An antibody against a helical face of Drosophila GH19277

The surface this antibody covered on the Drosophila protein GH19277 was largely helical, with leucines and valines lying among glutamines and a few acidic side chains. The binder was an Fv, a pair of heavy-chain and light-chain variable domains. Every structure and binding outcome here came from computation, not from experiment.

Target sequence: MSDPRIRYLKKLTNTVLFLLNRQQFHMHQIDVEQDRLKASINRSEANHKKLEHMNLIREYQLLLTECSSQLDKQQKKLYKYLEMHPDLEDVKLYQQADSDSKDSLSTA

Starting antibody: VH: QVQLVQSGAEVKKPGASVKVSCKAFGYTFTLAAIHWVRQAPGQGLEWVGWIIFLNGITNYAQKFQGRVTMTRDTSISTAYMELSRLRSDDTAVYYCARSRLLGPHLDIWGQGTMVTVSS VL: DIQMTQSPSSVSASVGDRVTIACRASESVSNKLNWYQQRPGKAPQLLIYAASSLQSGVPSRFSGSGSGTDFTLTINSLQPEDFATYYCQQNIYYLATFGGGTKLEIK

Here is the predicted structure of the unmutated complex.
Amino acid sequence: MSDPRIRYLKKLTNTVLFLLNRQQFHMHQIDVEQDRLKASINRSEANHKKLEHMNLIREYQLLLTECSSQLDKQQKKLYKYLEMHPDLEDVKLYQQADSDSKDSLSTA
Amino acid sequence: QVQLVQSGAEVKKPGASVKVSCKAFGYTFTLAAIHWVRQAPGQGLEWVGWIIFLNGITNYAQKFQGRVTMTRDTSISTAYMELSRLRSDDTAVYYCARSRLLGPHLDIWGQGTMVTVSS
Amino acid sequence: DIQMTQSPSSVSASVGDRVTIACRASESVSNKLNWYQQRPGKAPQLLIYAASSLQSGVPSRFSGSGSGTDFTLTINSLQPEDFATYYCQQNIYYLATFGGGTKLEIK
Repeated sequence: MSDPRIRYLKKLTNTVLFLLNRQQFHMHQIDVEQDRLKASINRSEANHKKLEHMNLIREYQLLLTECSSQLDKQQKKLYKYLEMHPDLEDVKLYQQADSDSKDSLSTA
Repeated sequence: QVQLVQSGAEVKKPGASVKVSCKAFGYTFTLAAIHWVRQAPGQGLEWVGWIIFLNGITNYAQKFQGRVTMTRDTSISTAYMELSRLRSDDTAVYYCARSRLLGPHLDIWGQGTMVTVSS
Repeated sequence: DIQMTQSPSSVSASVGDRVTIACRASESVSNKLNWYQQRPGKAPQLLIYAASSLQSGVPSRFSGSGSGTDFTLTINSLQPEDFATYYCQQNIYYLATFGGGTKLEIK
């Protein structure tokens, strides 16, 4: 009924997509704090306020680095799996497997 | 082996919209990101954005936010880019290019679609 | 907001020459730097990915080096088909920013 190779491919793909979304979120966090720091400098705000923005930027950069490392690792894993199973890159085959599952259920 | 084939040249007036298609042969779009890159006459390459074929999630360059829409049709292995409120400086060749599921590089390119915006 | 600067903007060279093209990023892109060749009237083609990895089917006279902010494309023993425009492109965090291009012309 279900092809375990397709199930695993979906799992790898979803992991990569999740990490990509998280990476984009950390990039946005950095951009926001960089804008806030720029504004704080332009307004000559107190040093502790500028430092707060700088610390947040550094924290988010560390999260971005860790997320990017995990994303690279999972992406290599996905590519390696697809090299072993090139027939799984075909959109028609992937969708056909889902259709075969639905057809089997309907004839049952 | 893998080919990306784009729709033909378009001539549009300012204020109109254009929709360019990019069809894949010999490879699935499911595990791919399709990027759109444009090149004005005599100019360099400019990234417009990407779409993840599997789930349709997009990311547009800031310059094009609000004017560009990228879509895909999984049943015919085709990605689309629609650019609205055209201006004369949107005159360019528009390329689609593939990366494998947001891979680091654009390994397969379409032939390009010339879009001319003139009054 | 990563800016990519290519130099030179154009270079004249003869068949057999060794040509070096530079690309500089405004901030570190690690090894996420690609090189493309565009012949007149044609779509770009990938030459090098991940700073130094040669794409399948690309002649070995092409090589890439660098990391972080400074990158170099080298063409050893220039051939007639190499007269084209070359673009660098960073894709750190799956964004794409191209350099301004370097036009390689026959002397």

Residues were numbered sequentially along each chain, not by an antibody scheme. In the starting model, the third heavy-chain loop lay against target Val16, Leu20, Leu78 and Tyr79, while the third light-chain loop reached target Gln23, Met27, Leu64 and Leu71. At each step, a script made substitutions in the parent sequence, meaning the best design up to that point.

With heavy-chain T28I, binding was expected to stay about level with the parent sequence. Thr28, in the first heavy-chain loop, had rested against target Val91, whereas isoleucine found no lasting partner. The extra hydrophobic bulk brought no evident benefit, and threonine stayed.

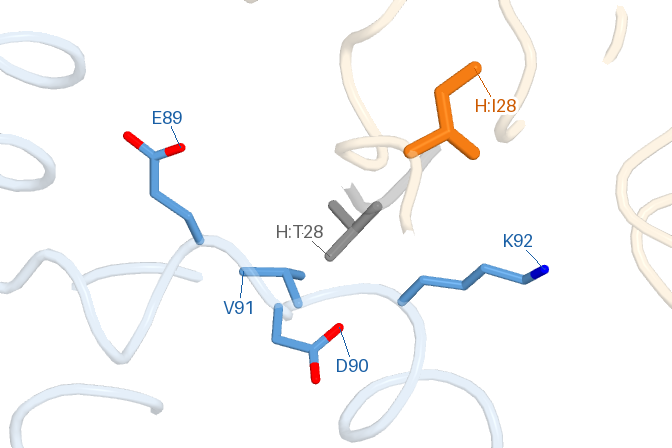
Heavy-chain T28I near target Glu89, Asp90, Val91 and Lys92, with the old side chain in gray, the new one in orange and target residues in blue. These views use one predicted model apiece and draw its polar contacts as dashes; a bond that most other predictions lack is treated as absent in the text.

Heavy-chain N59S/R100K appeared inconsequential for predicted binding. Serine preserved the hydrogen bond from the second loop to target Gln24. In the third loop, lysine lost the arginine's salt bridge to target Glu89 and its packing and backbone hydrogen bond with target Tyr79, while heavy-chain Leu101 gained contact with target Leu17. The gain may have offset the losses. Neither substitution was kept.

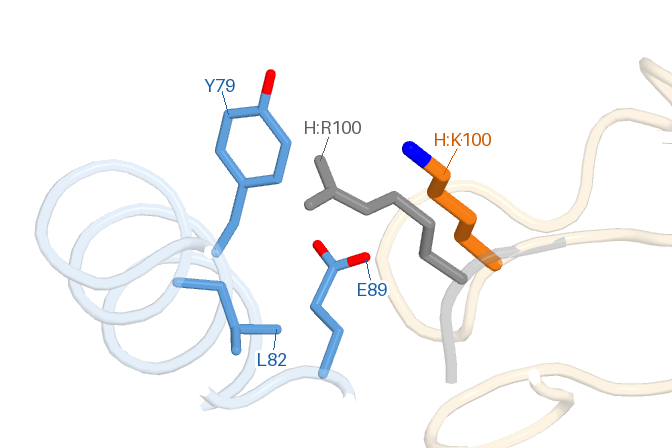
Heavy-chain R100K with target Tyr79, Leu82 and Glu89.

In silico, the affinity of heavy-chain N55L declined relative to the parent sequence. Asn55, in the second heavy-chain loop, had only grazed target Leu17, and the variant could not be placed reliably on the target. A polar residue may suit this peripheral spot, or asparagine may support the loop's turn. It was retained.

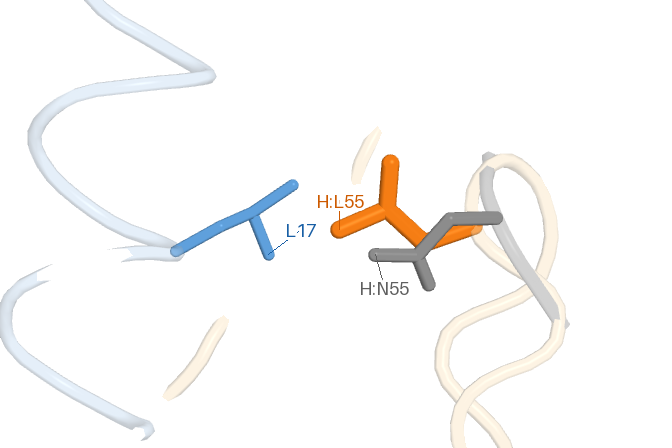
Heavy-chain N55L laid onto the earlier design's pose, beside target Leu17.

The light-chain K32Y variant showed reduced binding in the prediction and was dropped. Lys32, in the first light-chain loop, had formed a salt bridge with target Asp72, which a neutral tyrosine cannot reproduce. Losing that charge pair was a plausible cause, although no dependable model of the variant complex emerged to confirm it.

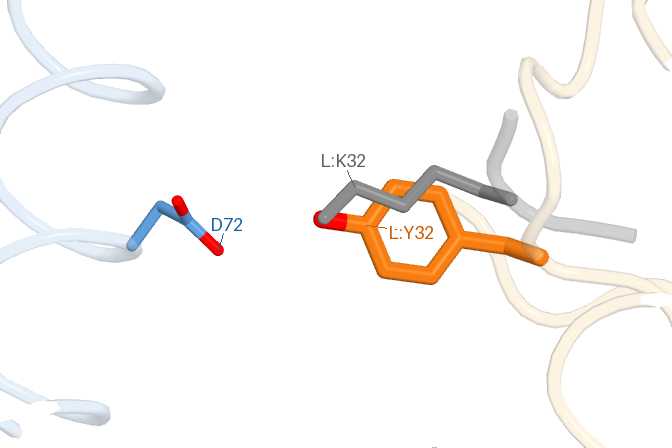
Light-chain K32Y beside target Asp72.

The sequence containing heavy-chain L31Q and light-chain Y93H was predicted to bind far more loosely. Heavy-chain Leu31 had leaned on target Thr13, and light-chain Tyr93 had spanned target Gln23, Met27 and Leu64. Both replacements offered less hydrophobic surface, but their contacts were unresolved and the blame could not be divided between them. Both were discarded.

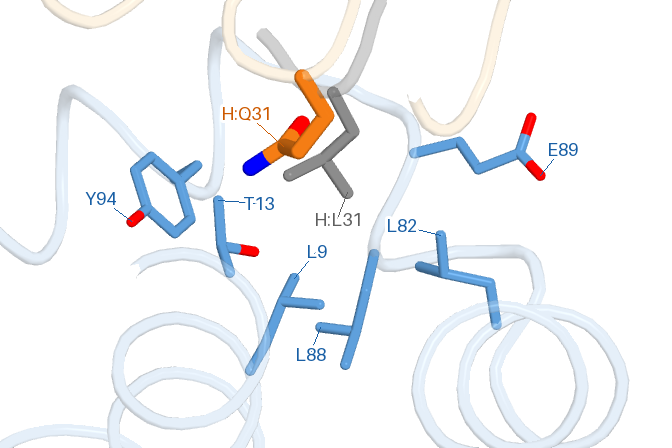
Heavy-chain L31Q among target residues including Leu9, Thr13, Leu82 and Glu89.

The heavy-chain L31D change, made alone, seemed to hurt predicted binding severely. No trustworthy arrangement replaced the leucine's contact with target Thr13. Aspartate would bring a negative charge near target Leu9, Leu82 and Glu89, probably a poor match for both the hydrophobic and the acidic neighbours. Leucine remained in this first-loop position.

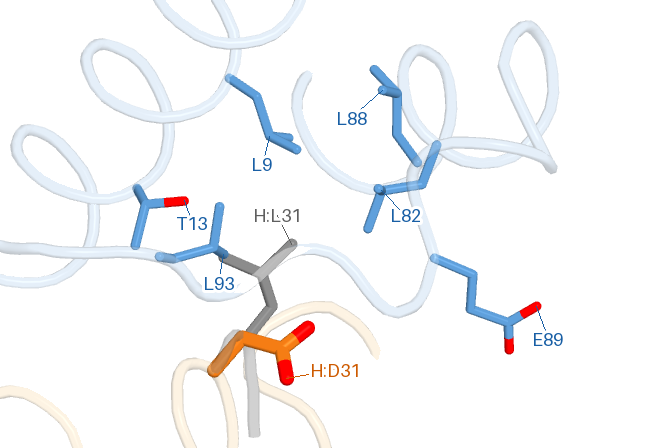
Heavy-chain L31D with target Leu9, Thr13, Leu82, Leu88 and Glu89.

With heavy-chain N55L/R100L, binding was expected to fall far below that of the parent sequence, and the pair was rejected. Its binding geometry was uncertain, but leucine could not replace the arginine's salt bridge to target Glu89. Because N55L alone had cost less, R100L probably added to the damage. Lysine had been tolerated without a steady bridge, so charge or polarity may have mattered more than that particular contact.

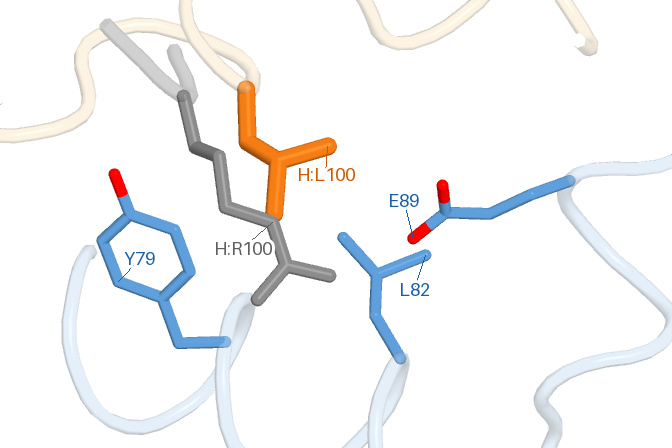
Heavy-chain R100L with target Tyr79, Leu82 and Glu89.

Heavy-chain T28N/N55V appeared strongly detrimental to modelled binding and was also left behind. The original threonine had touched target Val91 and the asparagine had skimmed target Leu17, but where their replacements sat was unclear. Neither substitution was isolated, though the result fitted the other losses seen with a hydrophobic residue at heavy-chain position 55.

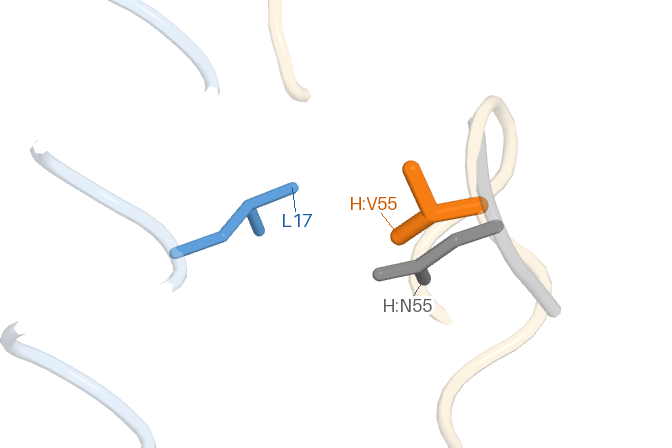
Heavy-chain N55V laid onto the earlier design's pose, beside target Leu17.

The computed affinity of heavy-chain F29G/L54R declined relative to the parent sequence, which stayed in place. Heavy-chain Phe29 had made only glancing contact with target Val91, as had heavy-chain Leu54 with target Thr13, Leu17 and Tyr94. Such faint contacts explained little, and the variant had no convincing placement. Glycine might have loosened the first loop, or arginine might have sat poorly beside the helix.

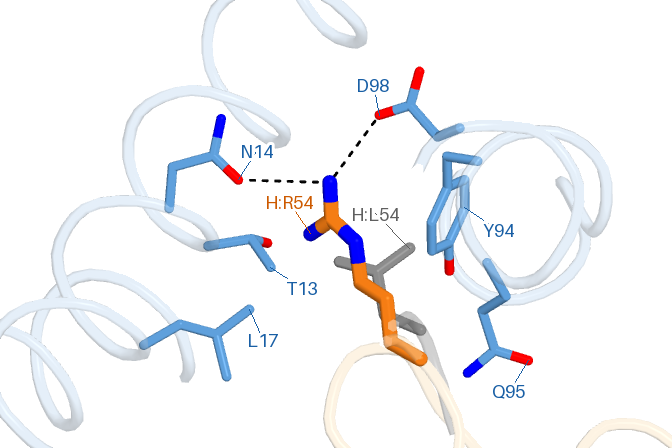
Heavy-chain L54R near target Thr13, Asn14, Leu17, Tyr94 and Asp98.

The heavy-chain T30I variant showed essentially unchanged binding in the model. Isoleucine kept the threonine's contact with target Tyr94 and added one with target Val91. That was a natural hydrophobic pairing, but additional contact did not translate into a better prediction, and the substitution was not adopted.

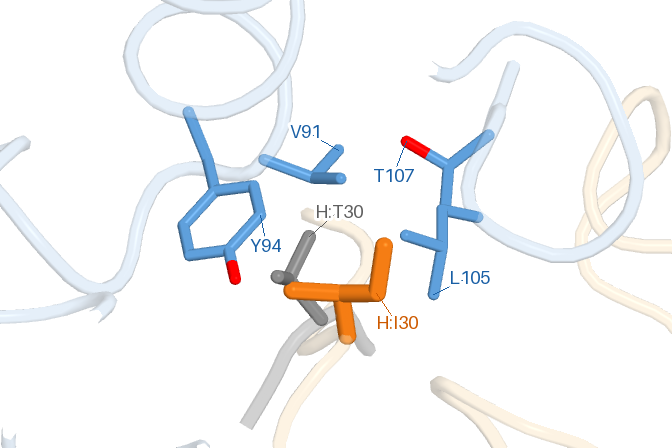
Heavy-chain T30I with target Val91, Tyr94, Leu105 and Thr107.

The sequence containing heavy-chain F29R/F53Y was predicted to bind about as tightly as the parent sequence. Where heavy-chain Phe29 had brushed target Val91, arginine formed a salt bridge with target Glu89. Heavy-chain position 53 had no consistent contact before or after. The antibody also shifted, separating heavy-chain Thr28 and Thr30 from target Val91 and Tyr94, which may have cancelled any benefit. The pair was not carried forward.

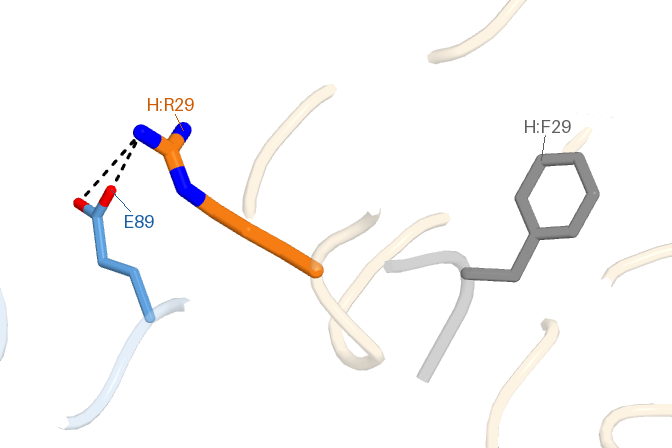
Heavy-chain F29R beside target Glu89, with the old binder laid onto the new pose.

The heavy-chain L102G change seemed to help predicted binding, and this variant became the parent sequence. Leucine had pressed against target Leu20 and made a backbone hydrogen bond to target Gln75, whereas glycine only skimmed target Val16 and Gln75. Heavy-chain Leu101 gained packing against target Leu17, but heavy-chain Leu31 lost its hold on target Thr13 and light-chain Tyr94 lost its hydrogen bond to target Gln75. Those contacts alone did not explain the improvement. Perhaps glycine relieved crowding or let the third loop settle more comfortably.

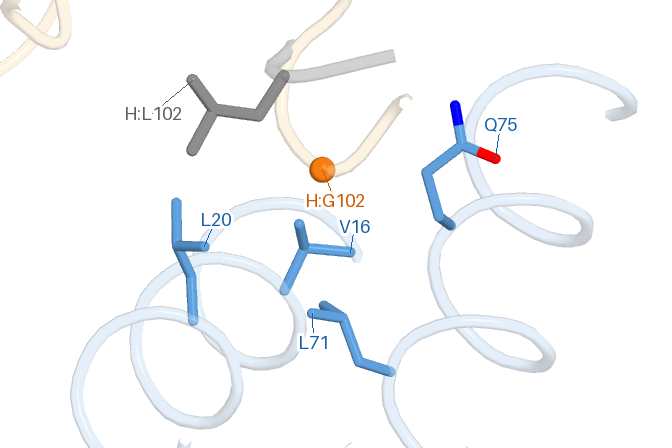
Heavy-chain L102G with target Val16, Leu20, Leu71 and Gln75.

With heavy-chain L101S, binding was expected to drop sharply relative to the new parent sequence. The leucine had nestled against target Val16 and Leu17 while its backbone hydrogen-bonded to target Tyr79. The variant yielded no reliable complex, but a small polar serine would probably leave that hydrophobic patch poorly covered. Leucine was kept.

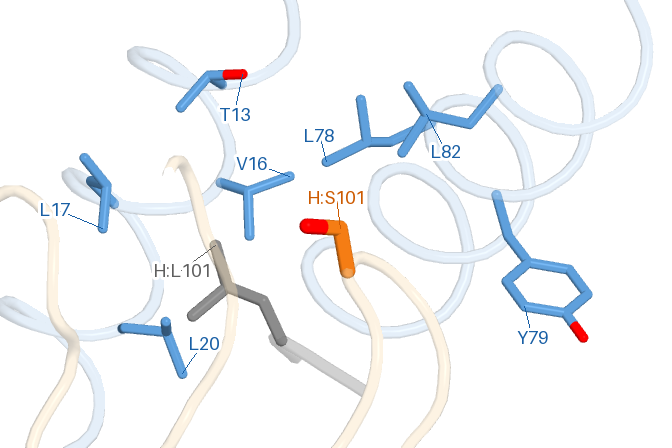
Heavy-chain L101S among target Val16, Leu17, Leu20, Leu78 and Tyr79.

Heavy-chain Y27L/G103L appeared beneficial to computed binding, and both substitutions entered the parent sequence. Heavy-chain Tyr27 had by then been resting on target Asp90, and its replacement made no steady contact. Heavy-chain Gly103 had scarcely reached target Gln75, whereas leucine packed against both Gln75 and Tyr79. Heavy-chain Thr30 also met target Leu93, and heavy-chain Leu31 returned to target Thr13. Filling the space beside the target's aromatic ring was an attractive explanation, but neither substitution was tested alone.

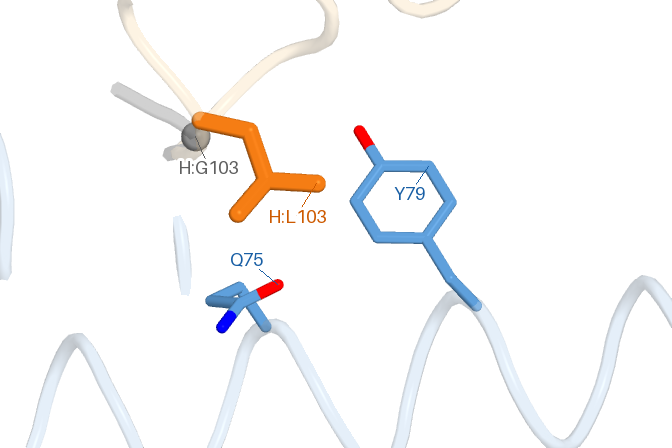
Heavy-chain G103L beside target Gln75 and Tyr79.

In silico, the affinity of heavy-chain N59E fell below that of the parent sequence, so asparagine stayed. Glutamate maintained the hydrogen bond to target Gln24, but the antibody moved and heavy-chain Thr30 lost contact with target Leu93. Since serine had been tolerated here as part of a pair, the added length or negative charge may have been the problem.

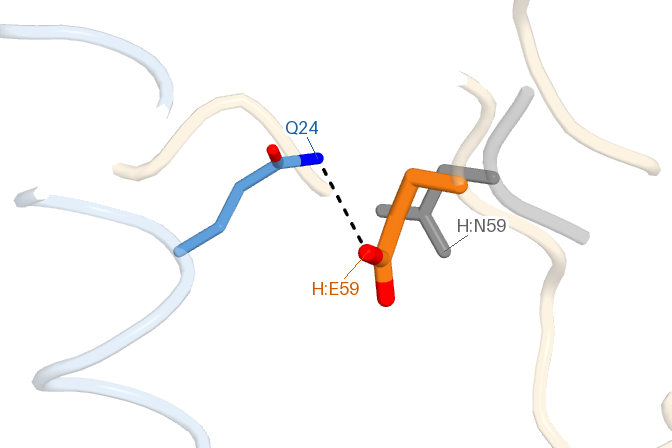
Heavy-chain N59E beside target Gln24.

The variant combining heavy-chain L101Y with light-chain Y93E showed greatly reduced binding in the prediction and was discarded. The leucine had covered target Val16 and Leu17. The tyrosine had lain across target Gln23, Met27 and Leu64, with a backbone hydrogen bond to target Gln24. The new contacts could not be established. A bulky ring might have crowded the first patch, a charge might have suited the second poorly, or both.

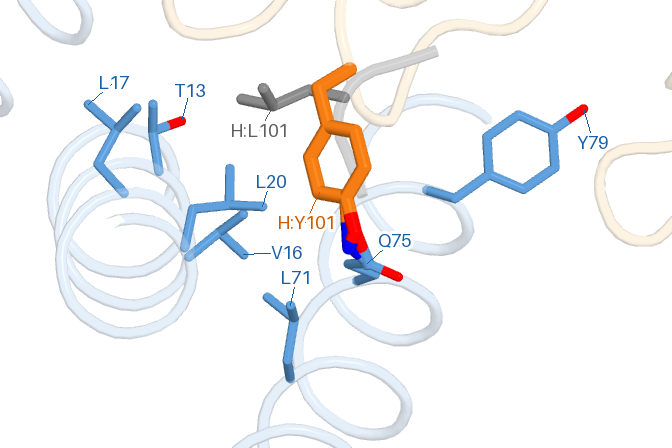
Heavy-chain L101Y among target Val16, Leu17, Leu20, Gln75 and Tyr79.

The sequence containing light-chain Y94N was predicted to bind more tightly and became the parent sequence. Asparagine preserved the tyrosine's packing against target Leu20 and added hydrogen bonds to target Gln23 and Gln75, suggesting that a compact amide suited these glutamines. The antibody shifted as well. Heavy-chain Thr28 and Leu31 gained contacts with target Val91 and Leu9, respectively, while heavy-chain Thr30 left target Leu93. Heavy-chain Leu101 lost contact with target Val16 and moved its backbone hydrogen bond from target Tyr79 to Gln75.

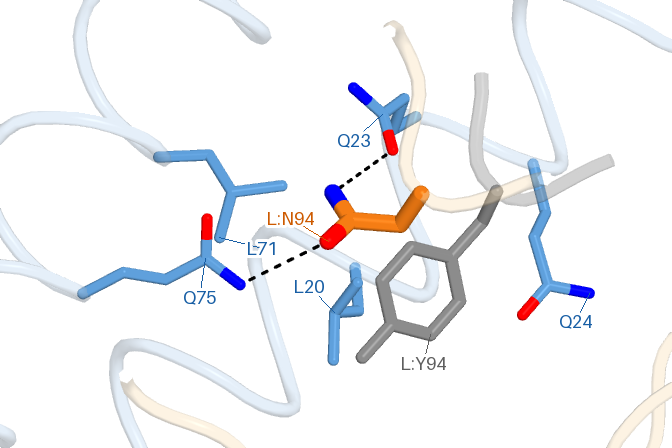
Light-chain Y94N with target Leu20, Gln23, Gln24, Leu71 and Gln75.

The best design overall therefore carried heavy-chain Y27L/L102G/G103L and light-chain Y94N. Its predicted binding was far better than that of the starting antibody, although its interface was modelled with only moderate confidence.

Final antibody: VH: QVQLVQSGAEVKKPGASVKVSCKAFGLTFTLAAIHWVRQAPGQGLEWVGWIIFLNGITNYAQKFQGRVTMTRDTSISTAYMELSRLRSDDTAVYYCARSRLGLPHLDIWGQGTMVTVSS VL: DIQMTQSPSSVSASVGDRVTIACRASESVSNKLNWYQQRPGKAPQLLIYAASSLQSGVPSRFSGSGSGTDFTLTINSLQPEDFATYYCQQNIYNLATFGGGTKLEIK

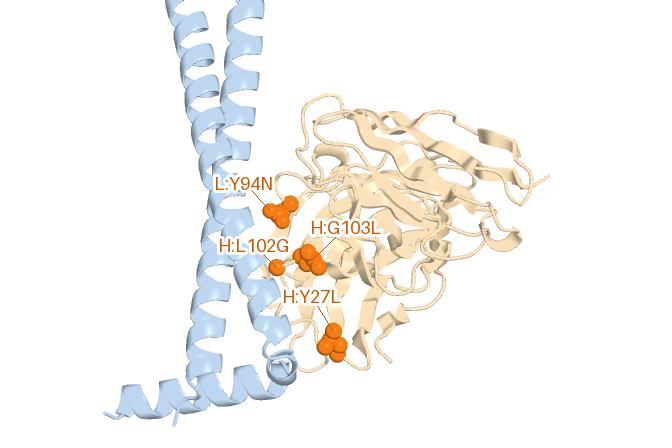
The whole final complex, with the target in pale blue, the antibody in pale orange and the side chains that differ from the start as orange spheres.

Taken together, the predictions favored hydrophobic side chains along the target's helices. In the heavy chain, these were Leu31 against target Leu9, Thr13 and Leu82, Ile52 and Leu101 against target Leu17, and Leu103 against target Tyr79, with glycine preferred to leucine at position 102. In the light chain, Tyr93 and Leu95 covered target Met27. Around that packing, the favored design had a small amide at light-chain position 94 between target Gln23 and Gln75, and positive charges at light-chain position 32 and heavy-chain position 100, facing target Asp72 and Glu89.

The predictions argued against aspartate at heavy-chain position 31, serine at heavy-chain position 101, hydrophobic residues at heavy-chain position 55, glutamate at heavy-chain position 59 and tyrosine in place of light-chain Lys32. Replacing light-chain Tyr93 also looked risky, though it was only ever changed alongside another substitution.